Interviewer: The target is a UbiC transcription regulator-associated domain-containing protein from Pseudonocardia, possibly just one domain of it.

Its sequence is: MSHPTSVHGLRRDQDRLIRLLRDSDSATKTLSGWTGSPINLRMVSRRDDMLADSEFADLDLWRTAPVQRREVCLLDARGTVLSAATSVVVLSRLPRAAASELCETDIPLGLVLARLQVRRHTLEVIRKAWAGGEETEVLFEVTARMDIGGIPVAMVHEKYTEDAVHSAVPEAQP

The starting design, a 63-residue minibinder, is: MTKEERKKLIDELGDNAAKLLQEYIKILLSPDLTEEDREKIREEGNKYQGYNADIFNKIFDSL

Modelled complex:
């Protein structure tokens, strides 16, 4: 178990987790390795919506389109919330079976997209300012685009908690 | 192709793809259609996967 109590140690762990997330196609796989724990998904909401104007450029769309919006939490085996994520999925760009799974089941988005050989591209990481507030559980946020064959199919916005950073296992973990 | 044939092909798409293609068909049939808009619709169809791309192309090329 790491010693996360020093400010230097916390910043080092935060920077290392961010680097692992940038280098991975799967946040769930990264968190599983990071914590040494199975990662559970809790579906918070799923809804049909229309793409917002501010989202057009990142998803290479010239006008609004129907999308699915998803909100989930990723938890370790003890129920600790590691991250909260929202996503926007352009279902028309997915094979019918995959789009149907996302509409009709609680299967994780990352699992569906992994079967389609998704690539994850981290577009932005925002570290929360320590001087900025009363209190926050969120230490950093990641914005990523999910591409299949070079085609954008989803955007994901992930908020990572202080608990996630503190949950690192020692690097000698097997 | 006939309107009946087109409807049958659209029914083979998932709901979101079908809704989007129906909106594009309205644009493609509009007297105000520009070549720029037509090309943007073609480019979106090129981003579809597998059978959805085949259905889109059949309908697009018929209009």
């Amino acid at each position: 178990m790491s010693h996360p109590t020093s400010v230097h140690g916390l910043r080092r762990d935060q920077d290392r987790l961010i680097r692992l997330l940038r280098d991975s196609d799967s946040a769930t796989k990264t968190l599983s390795g990071w914590t040494g724990s199975p990662i559970n998904l809790r579906m918070v909401s799923r809804r049909d919506d229309m793409l917002a104007d501010s989202e057009f450029a990142d998803l290479d769309l010239w006008r609004t389109a129907p999308v699915q919006r998803r909100e989930v939490c990723l938890l370790d085996a003890r129920g600790t919330v590691l991250s909260a994520a929202t996503s926007v999925v352009v279902l028309s760009r997915l094979p019918r079976a995959a789009a149907s799974e996302l509409c009709e089941t609680d299967i994780p988005l990352g699992l569906v997209l992994a079967r389609l050989q998704v690539r994850r591209h981290t577009l932005e990481v925002i570290r929360k300012a320590w001087a900025g507030g009363e209190e926050t559980e969120v230490l950093f946020e990641v914005t990523a685009r999910m591409d299949i064959g070079g085609i954008p199919v989803a955007m994901v916005h992930e908020k990572y908690t202080e608990d996630a950073v503190h949950s690192a296992v020692p690097e000698a973990q097997p | 192709m006939t309107k009946e044939e087109r409807k049958k092909l659209i029914d083979e798409l998932g709901d979101n793809a079908a809704k989007l293609l129906q909106e594009y068909i309205k644009i493609l049939l509009s007297p105000d259609l520009t070549e720029e808009d037509r090309e943007k619709i073609r480019e979106e169809g090129n981003k579809y996967q597998g059978y959805n791309a085949d259905i889109f192309n059949k309908i697009f090329d018929s209009l």

Where does the binder sit?

Designer: Mainly against two stretches of the target, around Trp62 and Arg93, which offer charged side chains, nonpolar surface and exposed backbone. The structures and the effect of each edit are inferred by computation, not measured.

Interviewer: With the starting design as the baseline, would the binder edit p.Tyr48Ile disrupt binding to the target?

Designer: Yes, binding is predicted to be severely disrupted. Tyr48, in the binder's third helix, rests against target Ser92 and Arg93. With isoleucine, the binder has no reliable placement. Isoleucine branches right beside the backbone, which may fit this spot poorly.

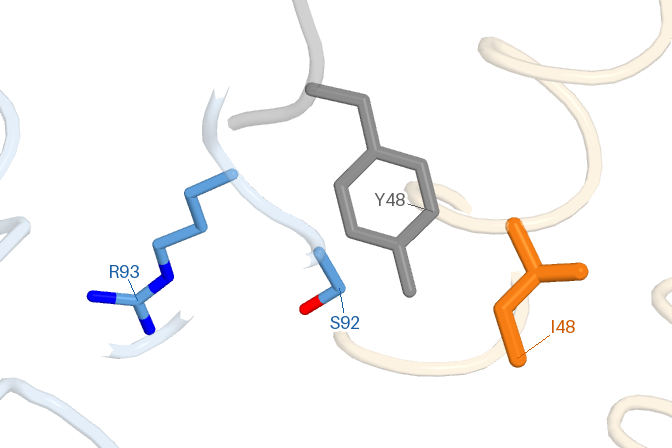
The p.Tyr48Ile mutant is laid onto the baseline pose by target Ser92 and Arg93, with the old side chain gray, the new one orange and target residues blue. Dashes in these pictures mark polar contacts in a single prediction; the discussion ignores those that don't recur across predictions.

Interviewer: Does p.Leu13Tyr reduce binding?

Designer: Yes, predicted binding falls sharply. Leu13, in the loop after the binder's first helix, only grazes target Arg96, yet the mutant has no dependable pose. So slight a contact doesn't explain the loss; perhaps the larger ring disturbs the binder's own packing.

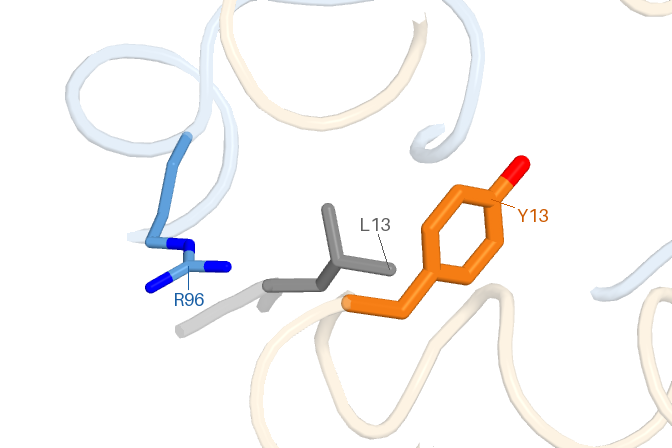
The p.Leu13Tyr edit is shown beside target Arg96.

Interviewer: Does p.Glu44Trp make the binder stick better?

Designer: No, it is expected to bind far worse. Glu44, in the binder's third helix, forms a salt bridge with target Arg93. Tryptophan removes the charge and adds a bulky ring, and either could be why the docking becomes uncertain.

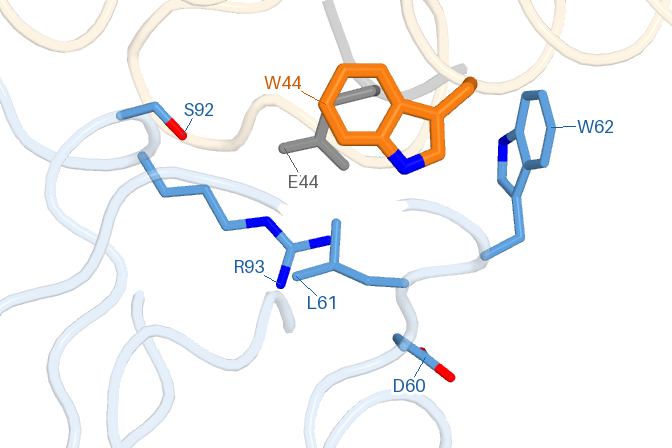
The p.Glu44Trp edit is shown with target Asp60, Trp62 and Arg93.

Interviewer: Would p.Gln49Met disrupt binding?

Designer: No, it greatly enhances predicted binding, and this mutant becomes the baseline. Gln49, in the binder's third helix, lies against target Pro95, whereas methionine only brushes target Ser92 and Arg93. The whole pose shifts. Binder Glu44 gains packing against target Trp62 and a salt bridge to Arg63, and binder Asn16 reaches target Ser92. In exchange, binder Glu12 loses its backbone hydrogen bond to target Arg96, and binder Leu20 leaves target Ala65 and Pro66. The benefit may come from this new seating more than from methionine's own contacts.

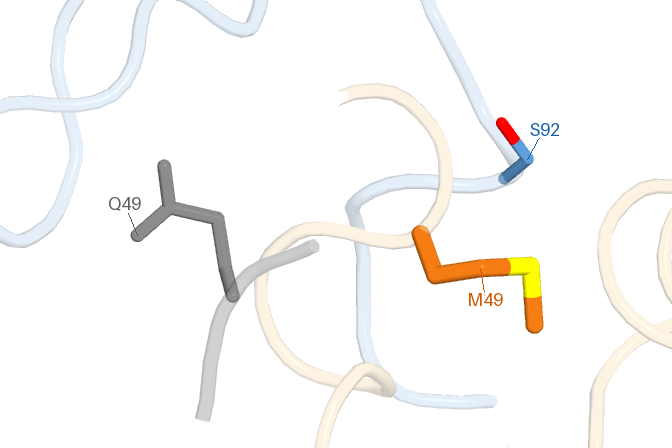
The p.Gln49Met edit is shown near target Ser92, with the old binder laid onto the new pose.

Interviewer: On this baseline, does p.Tyr48Ile reduce binding?

Designer: Yes, the predicted loss is again large. Binder Tyr48 now nestles against target Leu61, Trp62, Arg63 and Ala65 and hydrogen-bonds to the backbone of Trp62 and Arg63, while its own backbone bonds to target Ser92. Isoleucine yields no credible complex, though that alone doesn't tell us whether the ring, the hydroxyl or the shape matters.

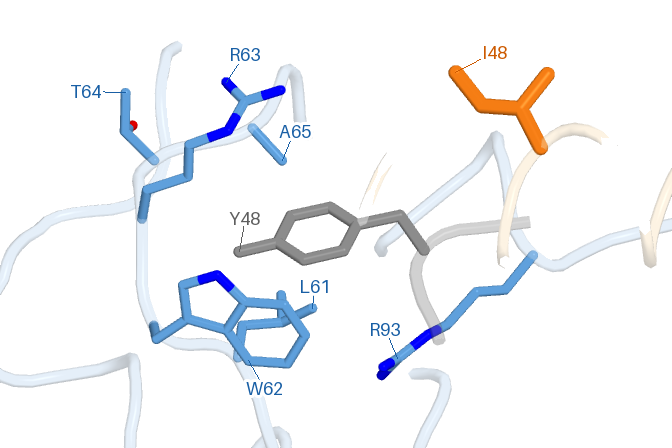
The p.Tyr48Ile mutant is overlaid on the baseline pose, with target Leu61 through Ala65 and Arg93.

Interviewer: Does p.Asn52His give a better grip?

Designer: No, computed binding is much worse. From a binder loop, Asn52 hydrogen-bonds to the backbone of target Ser92 and Leu94. Such bonds demand precise geometry, which histidine's ring probably cannot copy from the small amide, and the mutant finds no convincing position.

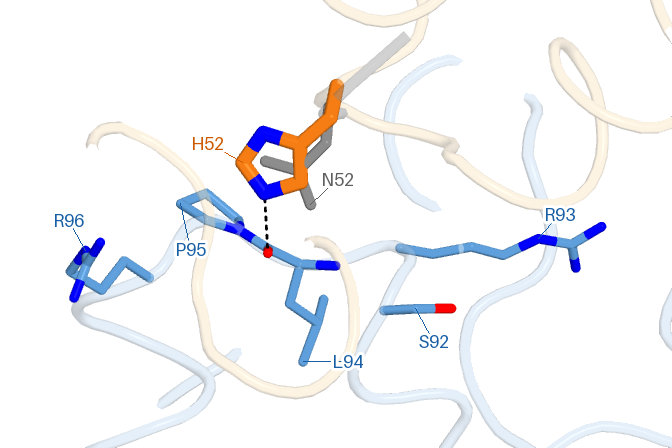
The p.Asn52His edit is shown along target Ser92 through Arg96.

Interviewer: Would p.Met49Ala disrupt binding?

Designer: Yes, badly, according to the prediction. Binder Met49 makes only glancing contact with target Ser92 and Arg93, but trimming it to a methyl group leaves the pose unresolved. The contacts don't account for that. A long nonpolar side chain may help support the shifted arrangement.

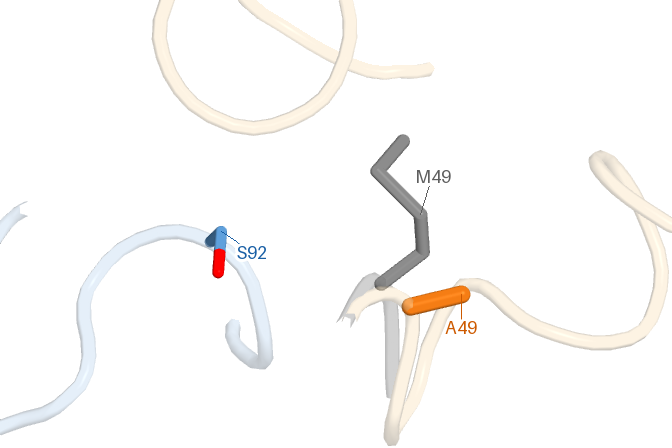
The p.Met49Ala edit is shown beside target Ser92.

Interviewer: Does p.Gly50Ser reduce binding?

Designer: Yes, modelled binding drops steeply. Gly50, in the loop after the binder's third helix, just skims target Arg93 and Ile151, and the serine mutant cannot be placed reliably. Glycine allows turns and close approaches that other residues resist, and this loop may need that freedom.

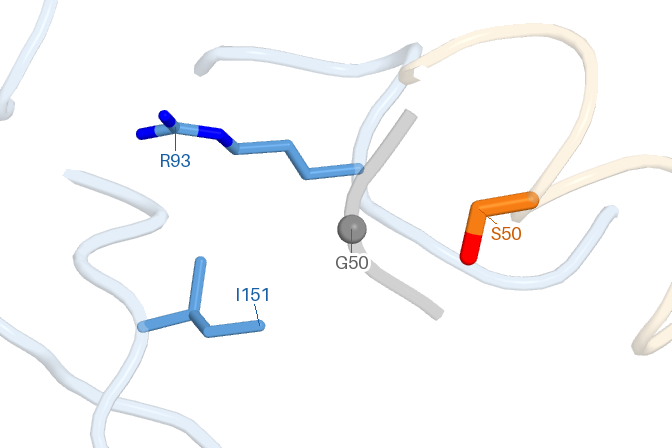
The p.Gly50Ser mutant is laid onto the baseline pose near target Arg93 and Ile151.

Interviewer: Does p.Tyr51Leu make the binder stick better?

Designer: Yes, it improves predicted binding, so it joins p.Gln49Met in the baseline. Tyr51, in the same binder loop, makes a backbone-to-backbone hydrogen bond with target Arg93 and leans on Leu94 and Pro95. Leucine keeps the bond and the Pro95 contact, and trades Leu94 for target Ile148 and Ile151. Its compact aliphatic side chain seems to suit that hydrophobic patch better than a long ring with a polar tip.

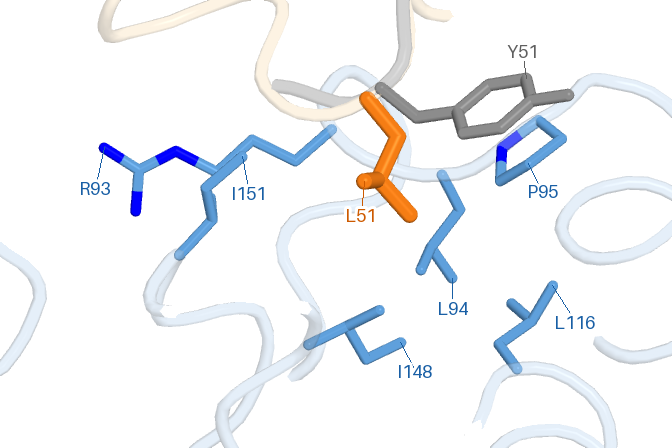
The p.Tyr51Leu edit is shown among target Arg93, Leu94, Pro95, Leu116, Ile148 and Ile151.

Interviewer: Would p.Lys47Tyr disrupt binding?

Designer: Yes, a major disruption is predicted. Lys47, in the binder's third helix, lies along target Asp60 and Trp62, forms a salt bridge with Asp60 and bonds through its backbone to target Arg93. Tyrosine gives no trustworthy pose, plausibly because a rigid neutral ring cannot replace a flexible chain ending in a positive charge.

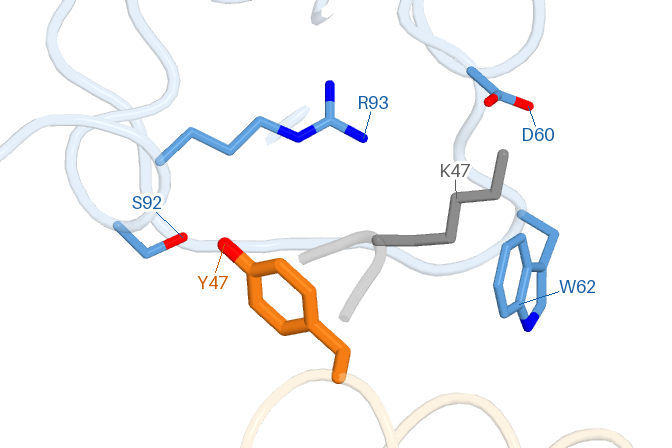
The p.Lys47Tyr mutant is overlaid on the baseline pose, with target Asp60, Trp62, Ser92 and Arg93.

Interviewer: With Leu51 now in the binder, does p.Tyr48Ile reduce binding?

Designer: Yes, predicted binding is still far weaker. Binder Tyr48 here contacts target Leu61, Trp62 and Ala65 and retains its hydrogen bonds to Trp62, Arg63 and Ser92. Isoleucine again leaves the docking in doubt, so the improved loop doesn't compensate.

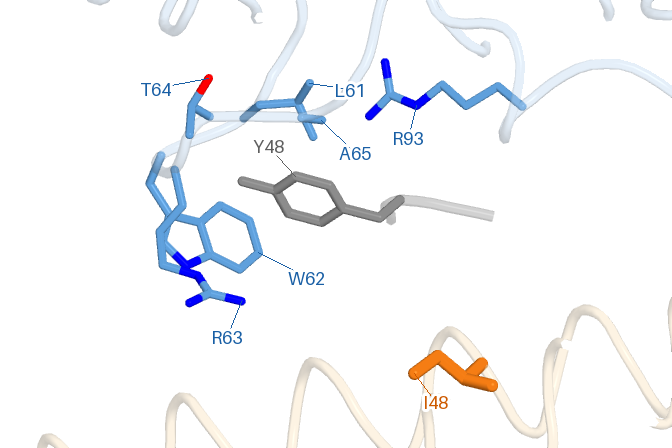
The p.Tyr48Ile mutant is laid onto the baseline pose beside target Leu61 through Ala65 and Arg93.

Interviewer: Does p.Ala17Asp help the binder hold on?

Designer: No, it makes expected binding much worse. Ala17, in the binder's second helix, sits against target Ser92, and with aspartate no clear pose emerges. A larger, charged group may be hard to accommodate where a methyl fits.

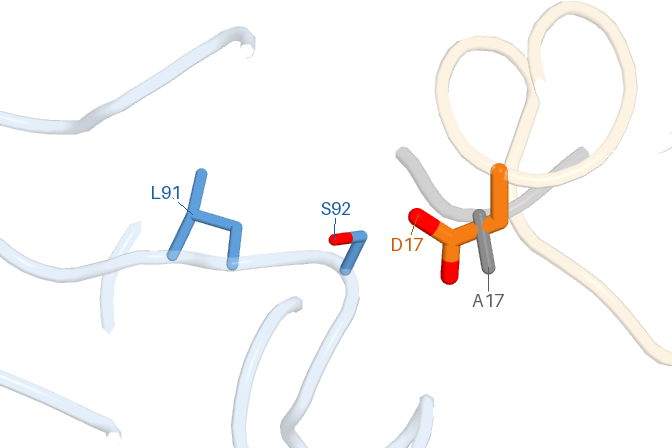
The p.Ala17Asp edit is shown with target Leu91 and Ser92.

Interviewer: Would p.Asn16Glu disrupt binding?

Designer: No, it enhances predicted binding and is carried into the baseline. Asn16, in the binder's second helix, touches target Leu91, while glutamate lies against both Leu91 and Ser92. No salt bridge appears, so the extra reach may matter more than the charge. Glutamate also generally favors helices more than asparagine does.

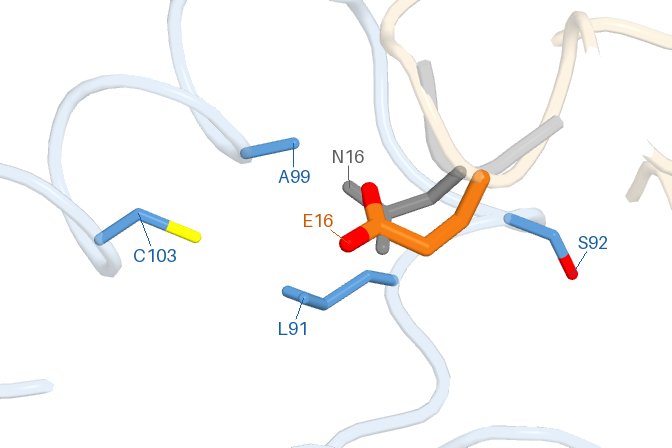
The p.Asn16Glu edit is shown with target Leu91, Ser92, Ala99 and Cys103.

Interviewer: Does p.Ala17Val reduce binding?

Designer: Yes, the computed reduction is large. Valine touches target Ser92 as alanine does, but binder Glu16 loses target Leu91 and Ser92. The backbone hydrogen bond to target Arg96 passes from binder Asp11 to Glu12, and binder Tyr24 gains a hydrogen bond to target Arg63. The added bulk seems to lever the neighboring glutamate off the surface.

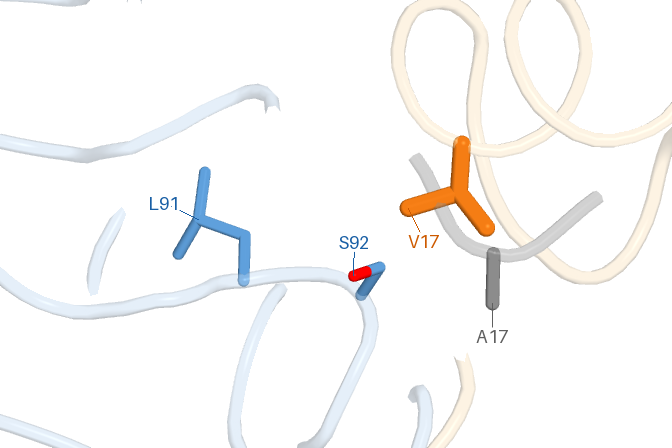
The p.Ala17Val edit is shown beside target Leu91 and Ser92.

Interviewer: Does p.Tyr48Leu make the binder stick better?

Designer: No, predicted binding stays roughly where it is, and the baseline keeps tyrosine. Leucine preserves the packing against target Leu61 and Arg63 and the backbone bond to Ser92. It gives up the contacts with target Trp62 and Ala65 and tyrosine's side-chain hydrogen bonds, while binder Glu44 gains packing against target Arg63. So the ring and hydroxyl look dispensable here. Isoleucine's trouble may be its branching near the backbone, which suits helices less well, although those mutants come from earlier baselines.

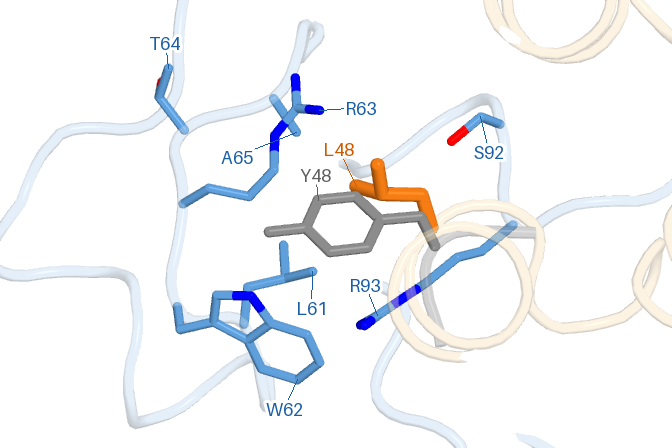
The p.Tyr48Leu edit is shown with target Leu61 through Ala65, Ser92 and Arg93.

Interviewer: Would p.Ala17Lys disrupt binding?

Designer: Yes, predicted binding suffers heavily. Lysine keeps alanine's contact with target Ser92 and even adds a hydrogen bond to its backbone. But binder Glu16 again loses target Leu91 and Ser92, and the salt bridge to target Arg63 passes from binder Glu44 to Glu23. Acidic, nonpolar and basic replacements all fare poorly here, which points to size as the likely limit.

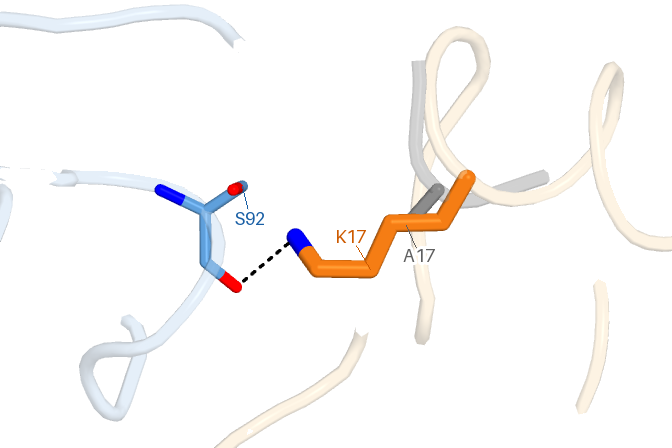
The p.Ala17Lys edit is shown at target Ser92, with the old binder laid onto the new pose.

Interviewer: Which design comes out best overall?

Designer: The one carrying p.Asn16Glu/p.Gln49Met/p.Tyr51Leu. It is predicted to bind far better than the starting design, and its interface is modelled with confidence.

Its sequence is: MTKEERKKLIDELGDEAAKLLQEYIKILLSPDLTEEDREKIREEGNKYMGLNADIFNKIFDSL

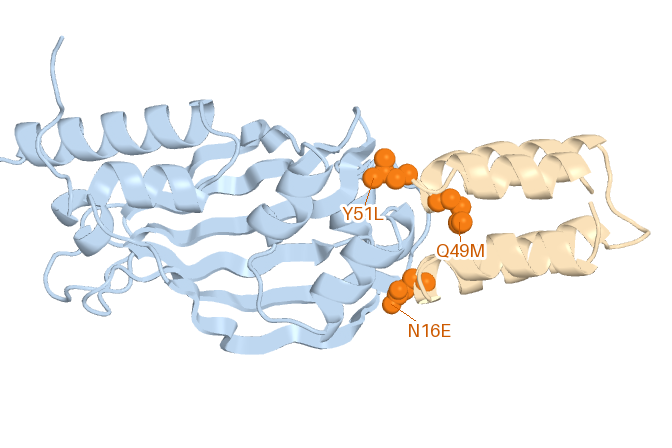
The whole final complex is shown with the target pale blue, the binder pale orange and the p.Asn16Glu/p.Gln49Met/p.Tyr51Leu side chains as orange spheres.

Interviewer: What does this target want from a binder?

Designer: The predictions favor an interface carried by the binder's third helix and the following loop. Charges are matched, with binder Glu44 facing target Arg63 and binder Lys47 facing target Asp60, and both lie against target Trp62. Binder position 48 takes tyrosine or leucine, and 49 does best with methionine, apparently for its effect on the pose. In the binder's loop, they favor glycine at 50, leucine at 51 for target Pro95, Ile148 and Ile151, and asparagine at 52 to bond with the target's backbone. On the second helix, they favor glutamate at 16 and a small alanine at 17, both against target Ser92.

They argue against enlarging binder position 17 or 50, putting isoleucine at 48, shortening 49 to alanine, and placing the aromatic rings tried at 13, 44, 47 and 52. Even positions that hardly meet the target can matter greatly to predicted binding.